# Designing a minibinder against the toxin RelE

How does a protein cover a greasy surface that is studded with acids? The site considered here, on the addiction module toxin RelE from Campylobacterota, is a helix where nonpolar side chains lie among aspartates and glutamates, flanked by a loop and a second helix. A partner must bury the nonpolar groups without stranding charges or backbone groups that water would otherwise satisfy.

The target sequence: MKILYSGTFKKSAKKLSKHYKSFKKDLNLFITSLNDNPNQGTKLAQGLYKVRIKNSDNNKGKSAGYRIITYSIIEDEIFLVDIYSKSEMENISDVAIDMIVYEYKKG

The starting binder, 83 residues long: SSRAAEDLARAVFRALPPYFEGRSPLSRDELRELLLEAIGALVRESKRDPDLKTTVDVVLRVAESAGLGGPEFQRAYEAAARQ

Every structure and binding outcome here is computed, and none has been measured. Each mutant is built on the best design so far, the incumbent, and compared with it. The binder meets the target through its helices 1 and 3.

## The target's loop and the edges of its helix

The first mutant is D51Q+T54Y, both in binder helix 3. D51 lies against target M89, E90 and N91 and hydrogen-bonds to the backbone of the last two, while T54 hydrogen-bonds to target D82 and rests on I92. Predicted affinity falls sharply, and the mutant has no reliable docked position. Lengthening two short polar side chains together may overfill this corner.

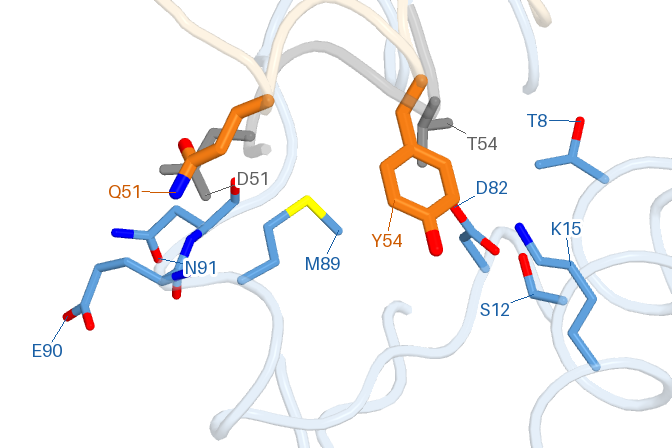
D51Q+T54Y near target K15, D82 and M89 to N91, with old side chains gray, new ones orange and target residues blue. Here and below, any dashes link polar atoms that lie close in one sampled model; the text counts only contacts that most of the models share.

E6L+F20R changes both ends of helix 1. E6 hydrogen-bonds to target S93 but sits near the like charge of D94, and F20 only grazes target K106. The modelled interface improves, making this mutant the incumbent. L6 brushes S93 and V95, and R20 forms a salt bridge with target E103 despite lying against the positive K106.

Helix 3 adjusts too: R61 trades target T8 and E103 for G7, T55 gains a hydrogen bond to target S93, and V58 reaches target A96. Removing an acid and adding a base plausibly suits this acidic helix, though the two effects cannot be separated.

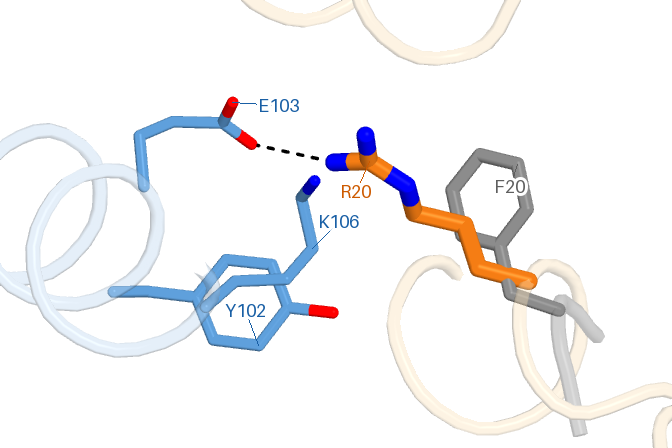
F20R beside target Y102, E103 and K106.

## Around target M99 and Y102

In F13I+S65F, the helix 1 residue F13 starts out covering target D98, M99 and Y102, and S65 in helix 3 hydrogen-bonds to target E103. This mutant scores far below the incumbent and cannot be placed with confidence. Isoleucine lacks the ring's flat face and phenylalanine lacks serine's hydroxyl, so either loss could matter.

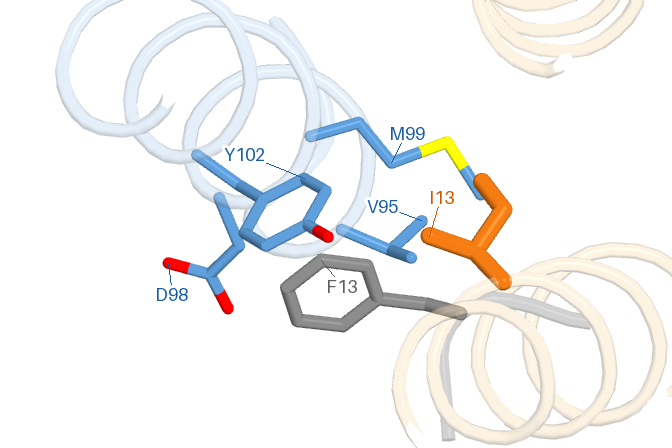
F13I overlaid on the incumbent's pose, with target V95, D98, M99 and Y102.

Next comes L6N+V59Y. L6 has only its light contact with target S93 and V95, whereas V59 in helix 3 sits on target M99. Predicted binding is greatly reduced. N6 hydrogen-bonds to S93 and Y59 still meets M99, but binder V12, T55 and V58 lose target M99, S93 and A96, respectively. The bulky tyrosine may wedge the surfaces apart, at a cost the new hydrogen bond cannot repay.

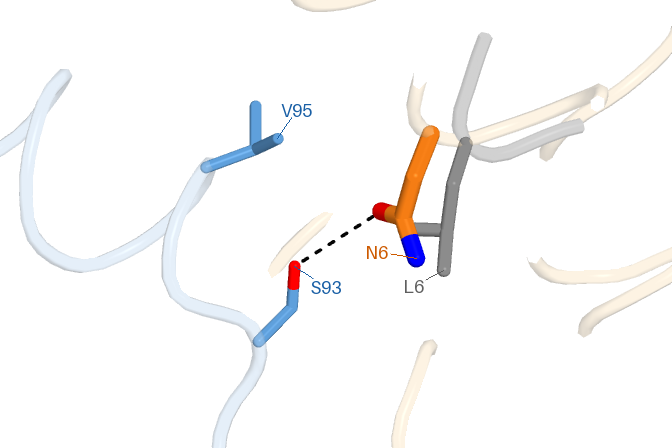
L6N next to target S93 and V95.

F13H+P17I alters successive turns of helix 1, where F13 spans target D98, M99 and Y102, and P17 leans on Y102. Predicted affinity rises, and both replacements join E6L+F20R in the incumbent. H13 and I17 touch the same residues as before, so contacts alone do not explain the gain. Histidine may offer a more polar ring beside the acid, and replacing proline may steady the helix.

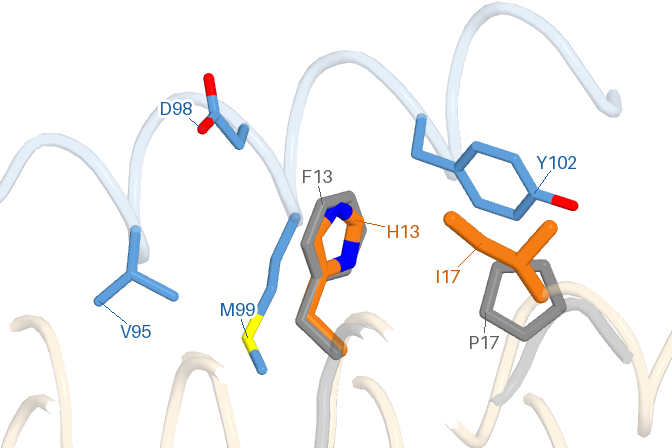
F13H+P17I facing target V95, D98, M99 and Y102.

## The V95 patch and its neighbours

Consider R10Q+P50I. R10 in helix 1 forms a salt bridge with target D94 and lies across V95; P50 in helix 3 skims target E88 and M89. The modelled interface deteriorates severely, leaving no trustworthy pose. The lost charge is one candidate cause, and a β-branched residue in place of proline near the start of a helix is another.

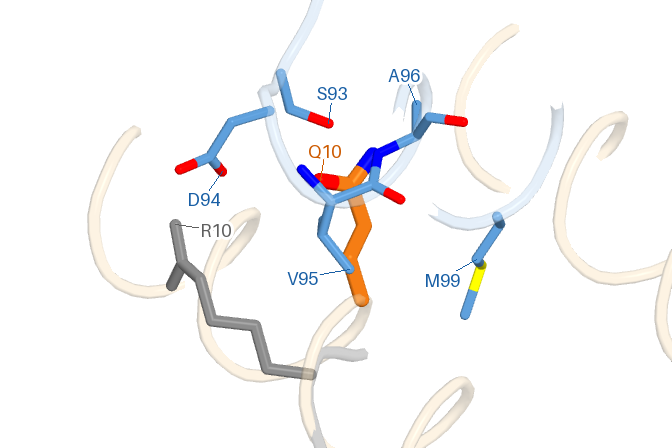
R10Q superimposed on the incumbent's pose, alongside target S93 to A96 and M99.

A9Y+E21M stays within helix 1. The methyl group of A9 rests on target V95, and E21 makes marginal contact with target Y102. The result is a steep fall in predicted affinity, with no dependable docking. A space that fits alanine may be too tight for tyrosine, although E21M could contribute.

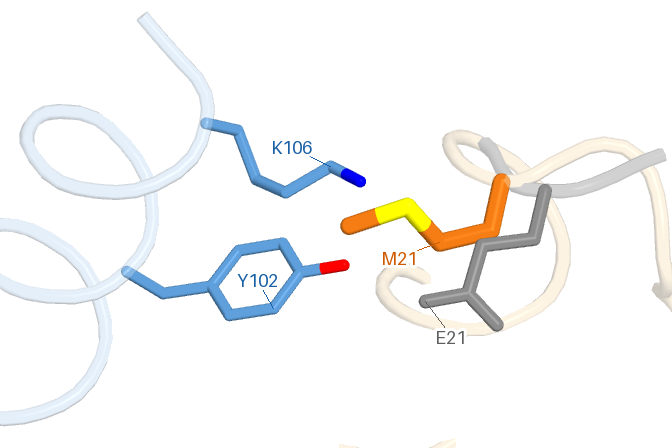
E21M near target Y102 and K106, laid onto the incumbent's pose.

With D51R+S65Y, two polar contacts of helix 3 are in play: D51 with the backbone of target E90 and N91, and S65 with target E103. The mutant scores far below the incumbent, and its placement is uncertain. Arginine cannot accept hydrogen bonds as aspartate does, and tyrosine probably carries its hydroxyl too far out to stand in for serine.

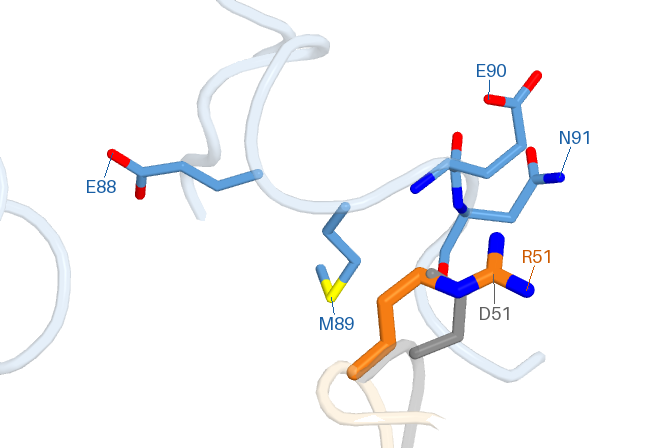
D51R on the incumbent's pose, beside target E88 to N91.

L6M+A9F replaces L6, at the fringe of target S93 and V95, and A9, directly on V95. Predicted binding is drastically reduced, and no convincing complex emerges. Both mutants with a ring at position 9 behave this way despite different companion replacements, which suggests crowding against V95.

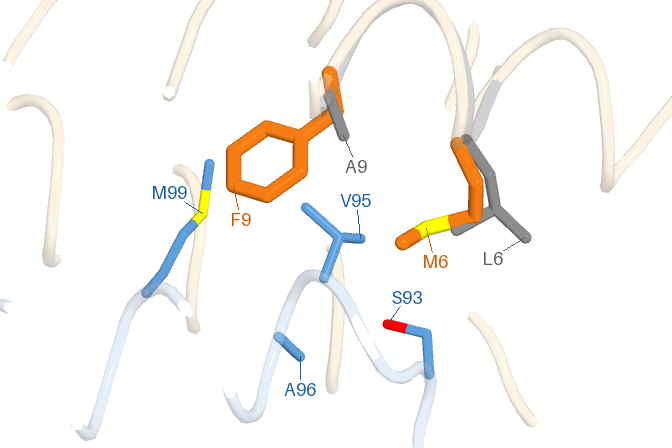
L6M+A9F overlaid on the incumbent's pose, with target S93, V95, A96 and M99.

R10F+D51E replaces the arginine paired with target D94 and the aspartate held against target M89 to N91. The modelled interface deteriorates greatly, and the binder finds no settled position. Glutamate keeps the charge but may overshoot the loop backbone, while phenylalanine offers D94 no polar partner.

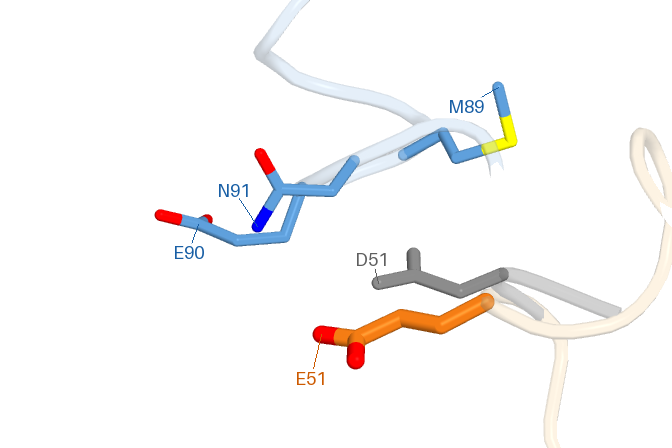
D51E against target M89, E90 and N91, superimposed on the incumbent's pose.

In helix 1, H13L+L16Y changes H13, which covers target D98, M99 and Y102, and L16, which has no consistent target contact. Predicted affinity falls a long way, and the docking is unreliable. Together with the F13I mutant, this hints that position 13 prefers a ring, though Y16 might instead disturb the binder's own packing.

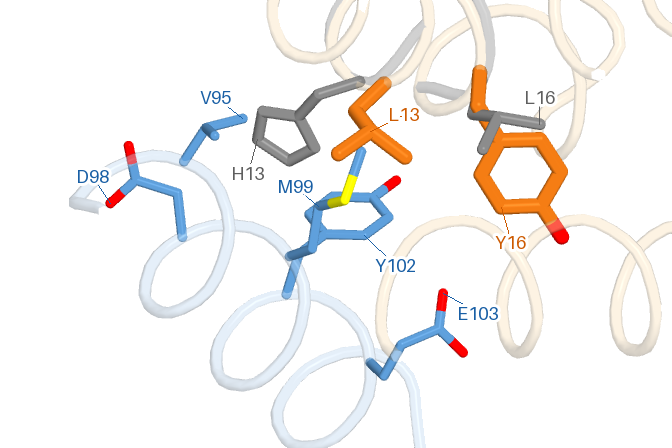
H13L+L16Y laid onto the incumbent's pose, near target V95, D98, M99, Y102 and E103.

## Helix 3 and the far end of helix 1

R20K+D51N makes two conservative replacements, at the salt bridge to target E103 and the hydrogen bonds to the backbone of target E90 and N91. It scores below the incumbent. K20 and N51 preserve these interactions, so the contacts leave the decline unexplained. A charged acceptor at 51 or arginine's broad head at 20 may simply make stronger bonds.

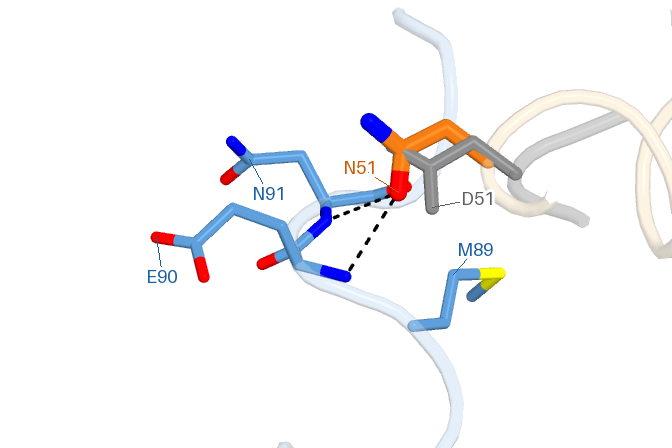
D51N beside target M89, E90 and N91.

V58A+V62L redistributes bulk along helix 3. V58 nestles among target T8, A96, M99 and I100, and V62 meets target M99 and E103. Predicted binding is reduced. A58 loses T8, L62 adds Y102, and binder V12 leaves M99, while binder T54 and D57 gain hydrogen bonds to target D82 and T8. Those additions apparently do not offset the altered packing around M99.

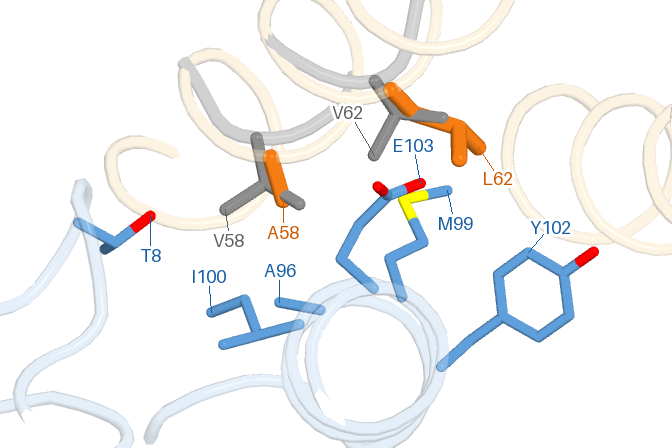
V58A+V62L among target T8, A96, M99, I100, Y102 and E103.

I17L+R61Y involves I17, lying on target Y102, and the helix 3 residue R61, lying on target G7. The modelled interface deteriorates sharply, with no credible pose. A rigid ring may fit against the target's second helix less readily than flexible arginine, but I17L could share the blame.

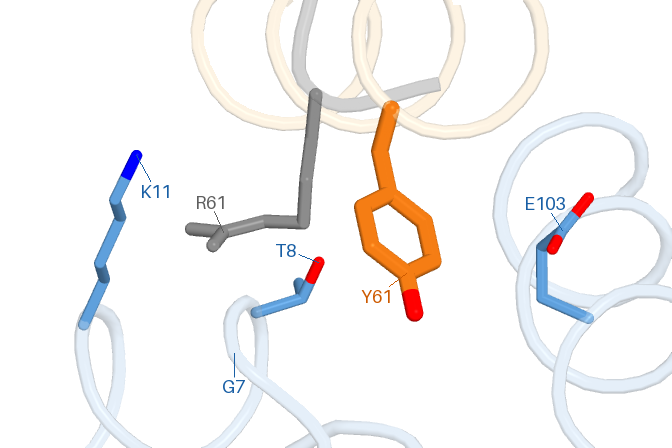
R61Y near target G7, T8, K11 and E103.

I17L+D51Q again changes the residue on target Y102, now with the aspartate on target M89 to N91. Predicted affinity falls. L17 keeps Y102, but Q51 retains only M89 from the old contacts and hydrogen-bonds to the backbone of target S93 instead; binder V58 also loses target A96. The longer side chain seems to shift the fit along the loop.

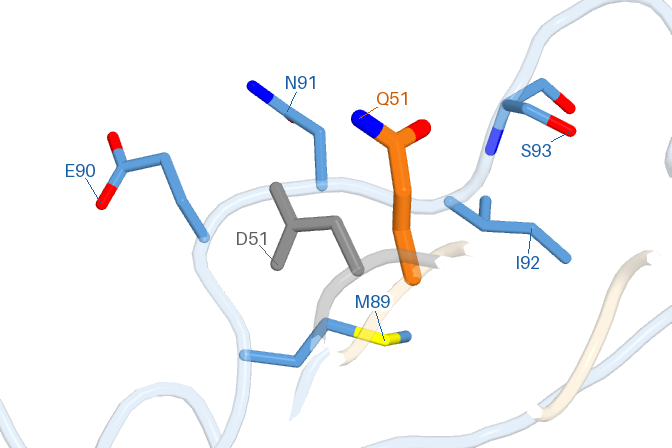
D51Q with target M89 to S93.

## The rim of the interface

R10N+P50H replaces R10, which pairs with target D94 and covers V95, and P50, at the edge of target E88 and M89. Predicted binding is essentially unchanged, and the incumbent stays. N10 merely brushes V95, as H50 does M89. The D94 salt bridge therefore looks dispensable, unless H50 compensates, and its loss alone is unlikely to explain the earlier R10Q and R10F mutants.

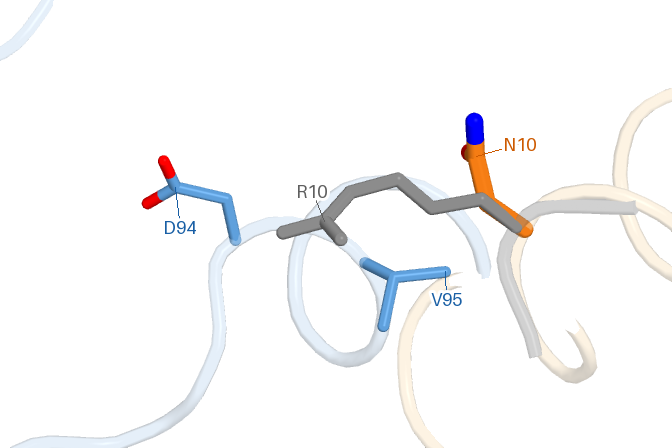
R10N beside target D94 and V95.

In I17L+R20M, the original residues contact target Y102 and E103, respectively. The mutant scores far below the incumbent. L17 remains on Y102, which M20 just grazes, and the salt bridge is gone. Binder V12 and T54 lose target M99 and I92, and R61 moves from target G7 to T8. Since I17L costs less when paired with D51Q, the missing charge at 20 is the likelier main cause.

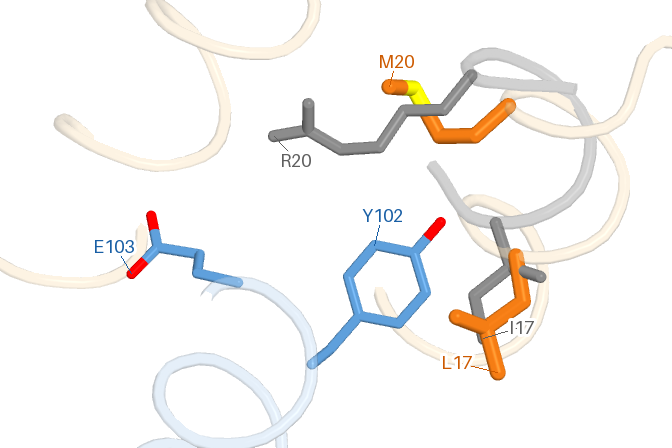
I17L+R20M next to target Y102 and E103.

L6A+V59M shortens the residue skirting target S93 and V95 and lengthens the one on target M99. Predicted affinity falls steeply. Both positions keep their partners, and binder R10, H13 and T54 gain polar bonds to target D98, E103 and D82. However, binder A9, V12 and H13 lose their packing on target V95, M99 and D98. As with V59Y, a larger residue at 59 may push helix 1 off M99.

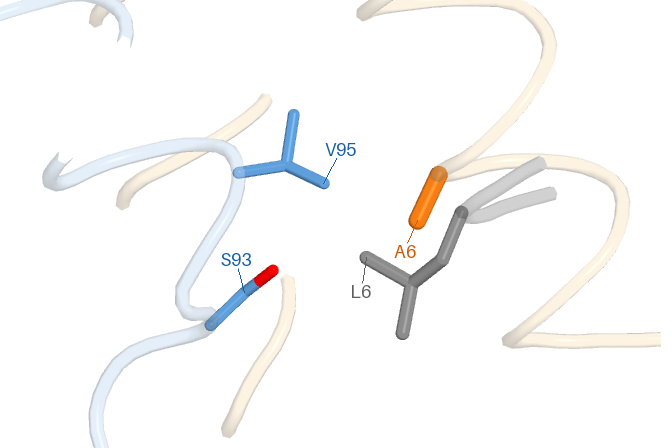
L6A near target S93 and V95.

I17M+D51H replaces the isoleucine on target Y102 and the aspartate bonded to the backbone of target E90 and N91. The modelled interface deteriorates. M17 still meets Y102 and H51 lies on M89 and N91, but the backbone hydrogen bonds disappear, as does the bridge from binder R10 to target D94. Histidine probably cannot reproduce the carboxylate's geometry.

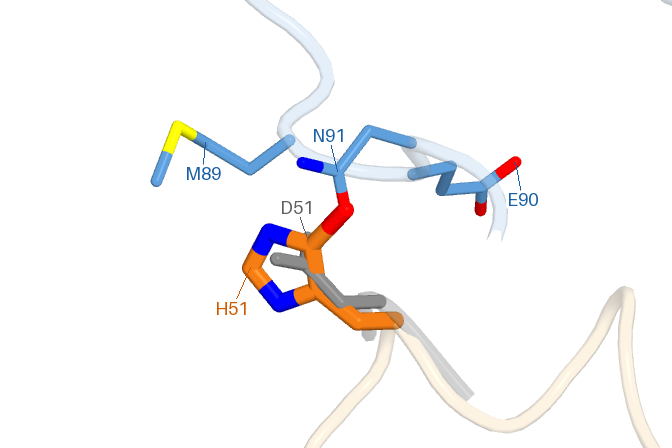
D51H against target M89, E90 and N91.

## The whole interface

The best design overall carries E6L+F13H+P17I+F20R. It scores far above the starting binder, and its interface is predicted with confidence.

Its sequence: SSRAALDLARAVHRALIPYREGRSPLSRDELRELLLEAIGALVRESKRDPDLKTTVDVVLRVAESAGLGGPEFQRAYEAAARQ

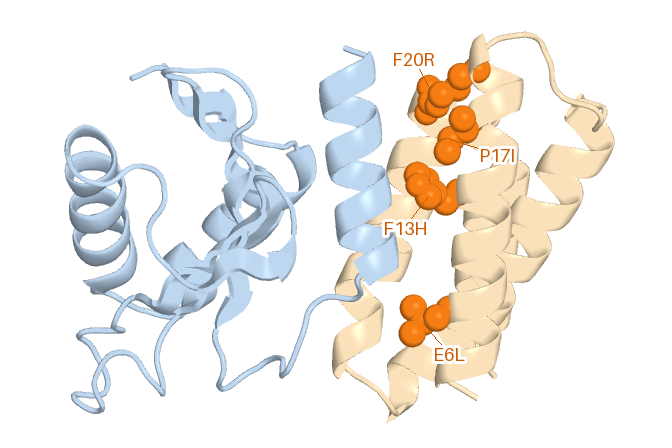
The final complex, with the target pale blue, the binder pale orange and side chains that differ from the start as orange spheres.

Because replacements come in pairs, preferences at single positions remain inferences. At the centre, the predictions favor compact nonpolar side chains: binder valines 12, 58, 59 and 62 around target M99, and alanine at 9 against target V95. They also favor a ring at 13 over target D98, M99 and Y102, with histidine there and isoleucine at 17 the best combination tried.

Around that core, the predictions favor short, well-placed polar groups. Aspartate at 51 grips the target's loop backbone, and every mutant that replaces it scores lower. Binder T55 bonds to target S93, and binder S65 and a positive residue at 20, preferably arginine, serve target E103. Binder D57 pairs with target K11 but is never varied, while the bridge from binder R10 to target D94 appears optional.

The models argue against rings at binder positions 9, 54, 61 and 65, extra bulk at 59, and perhaps an acid at 6 beside target D94. Above all, they disfavor gaining peripheral hydrogen bonds at the expense of close packing on target M99.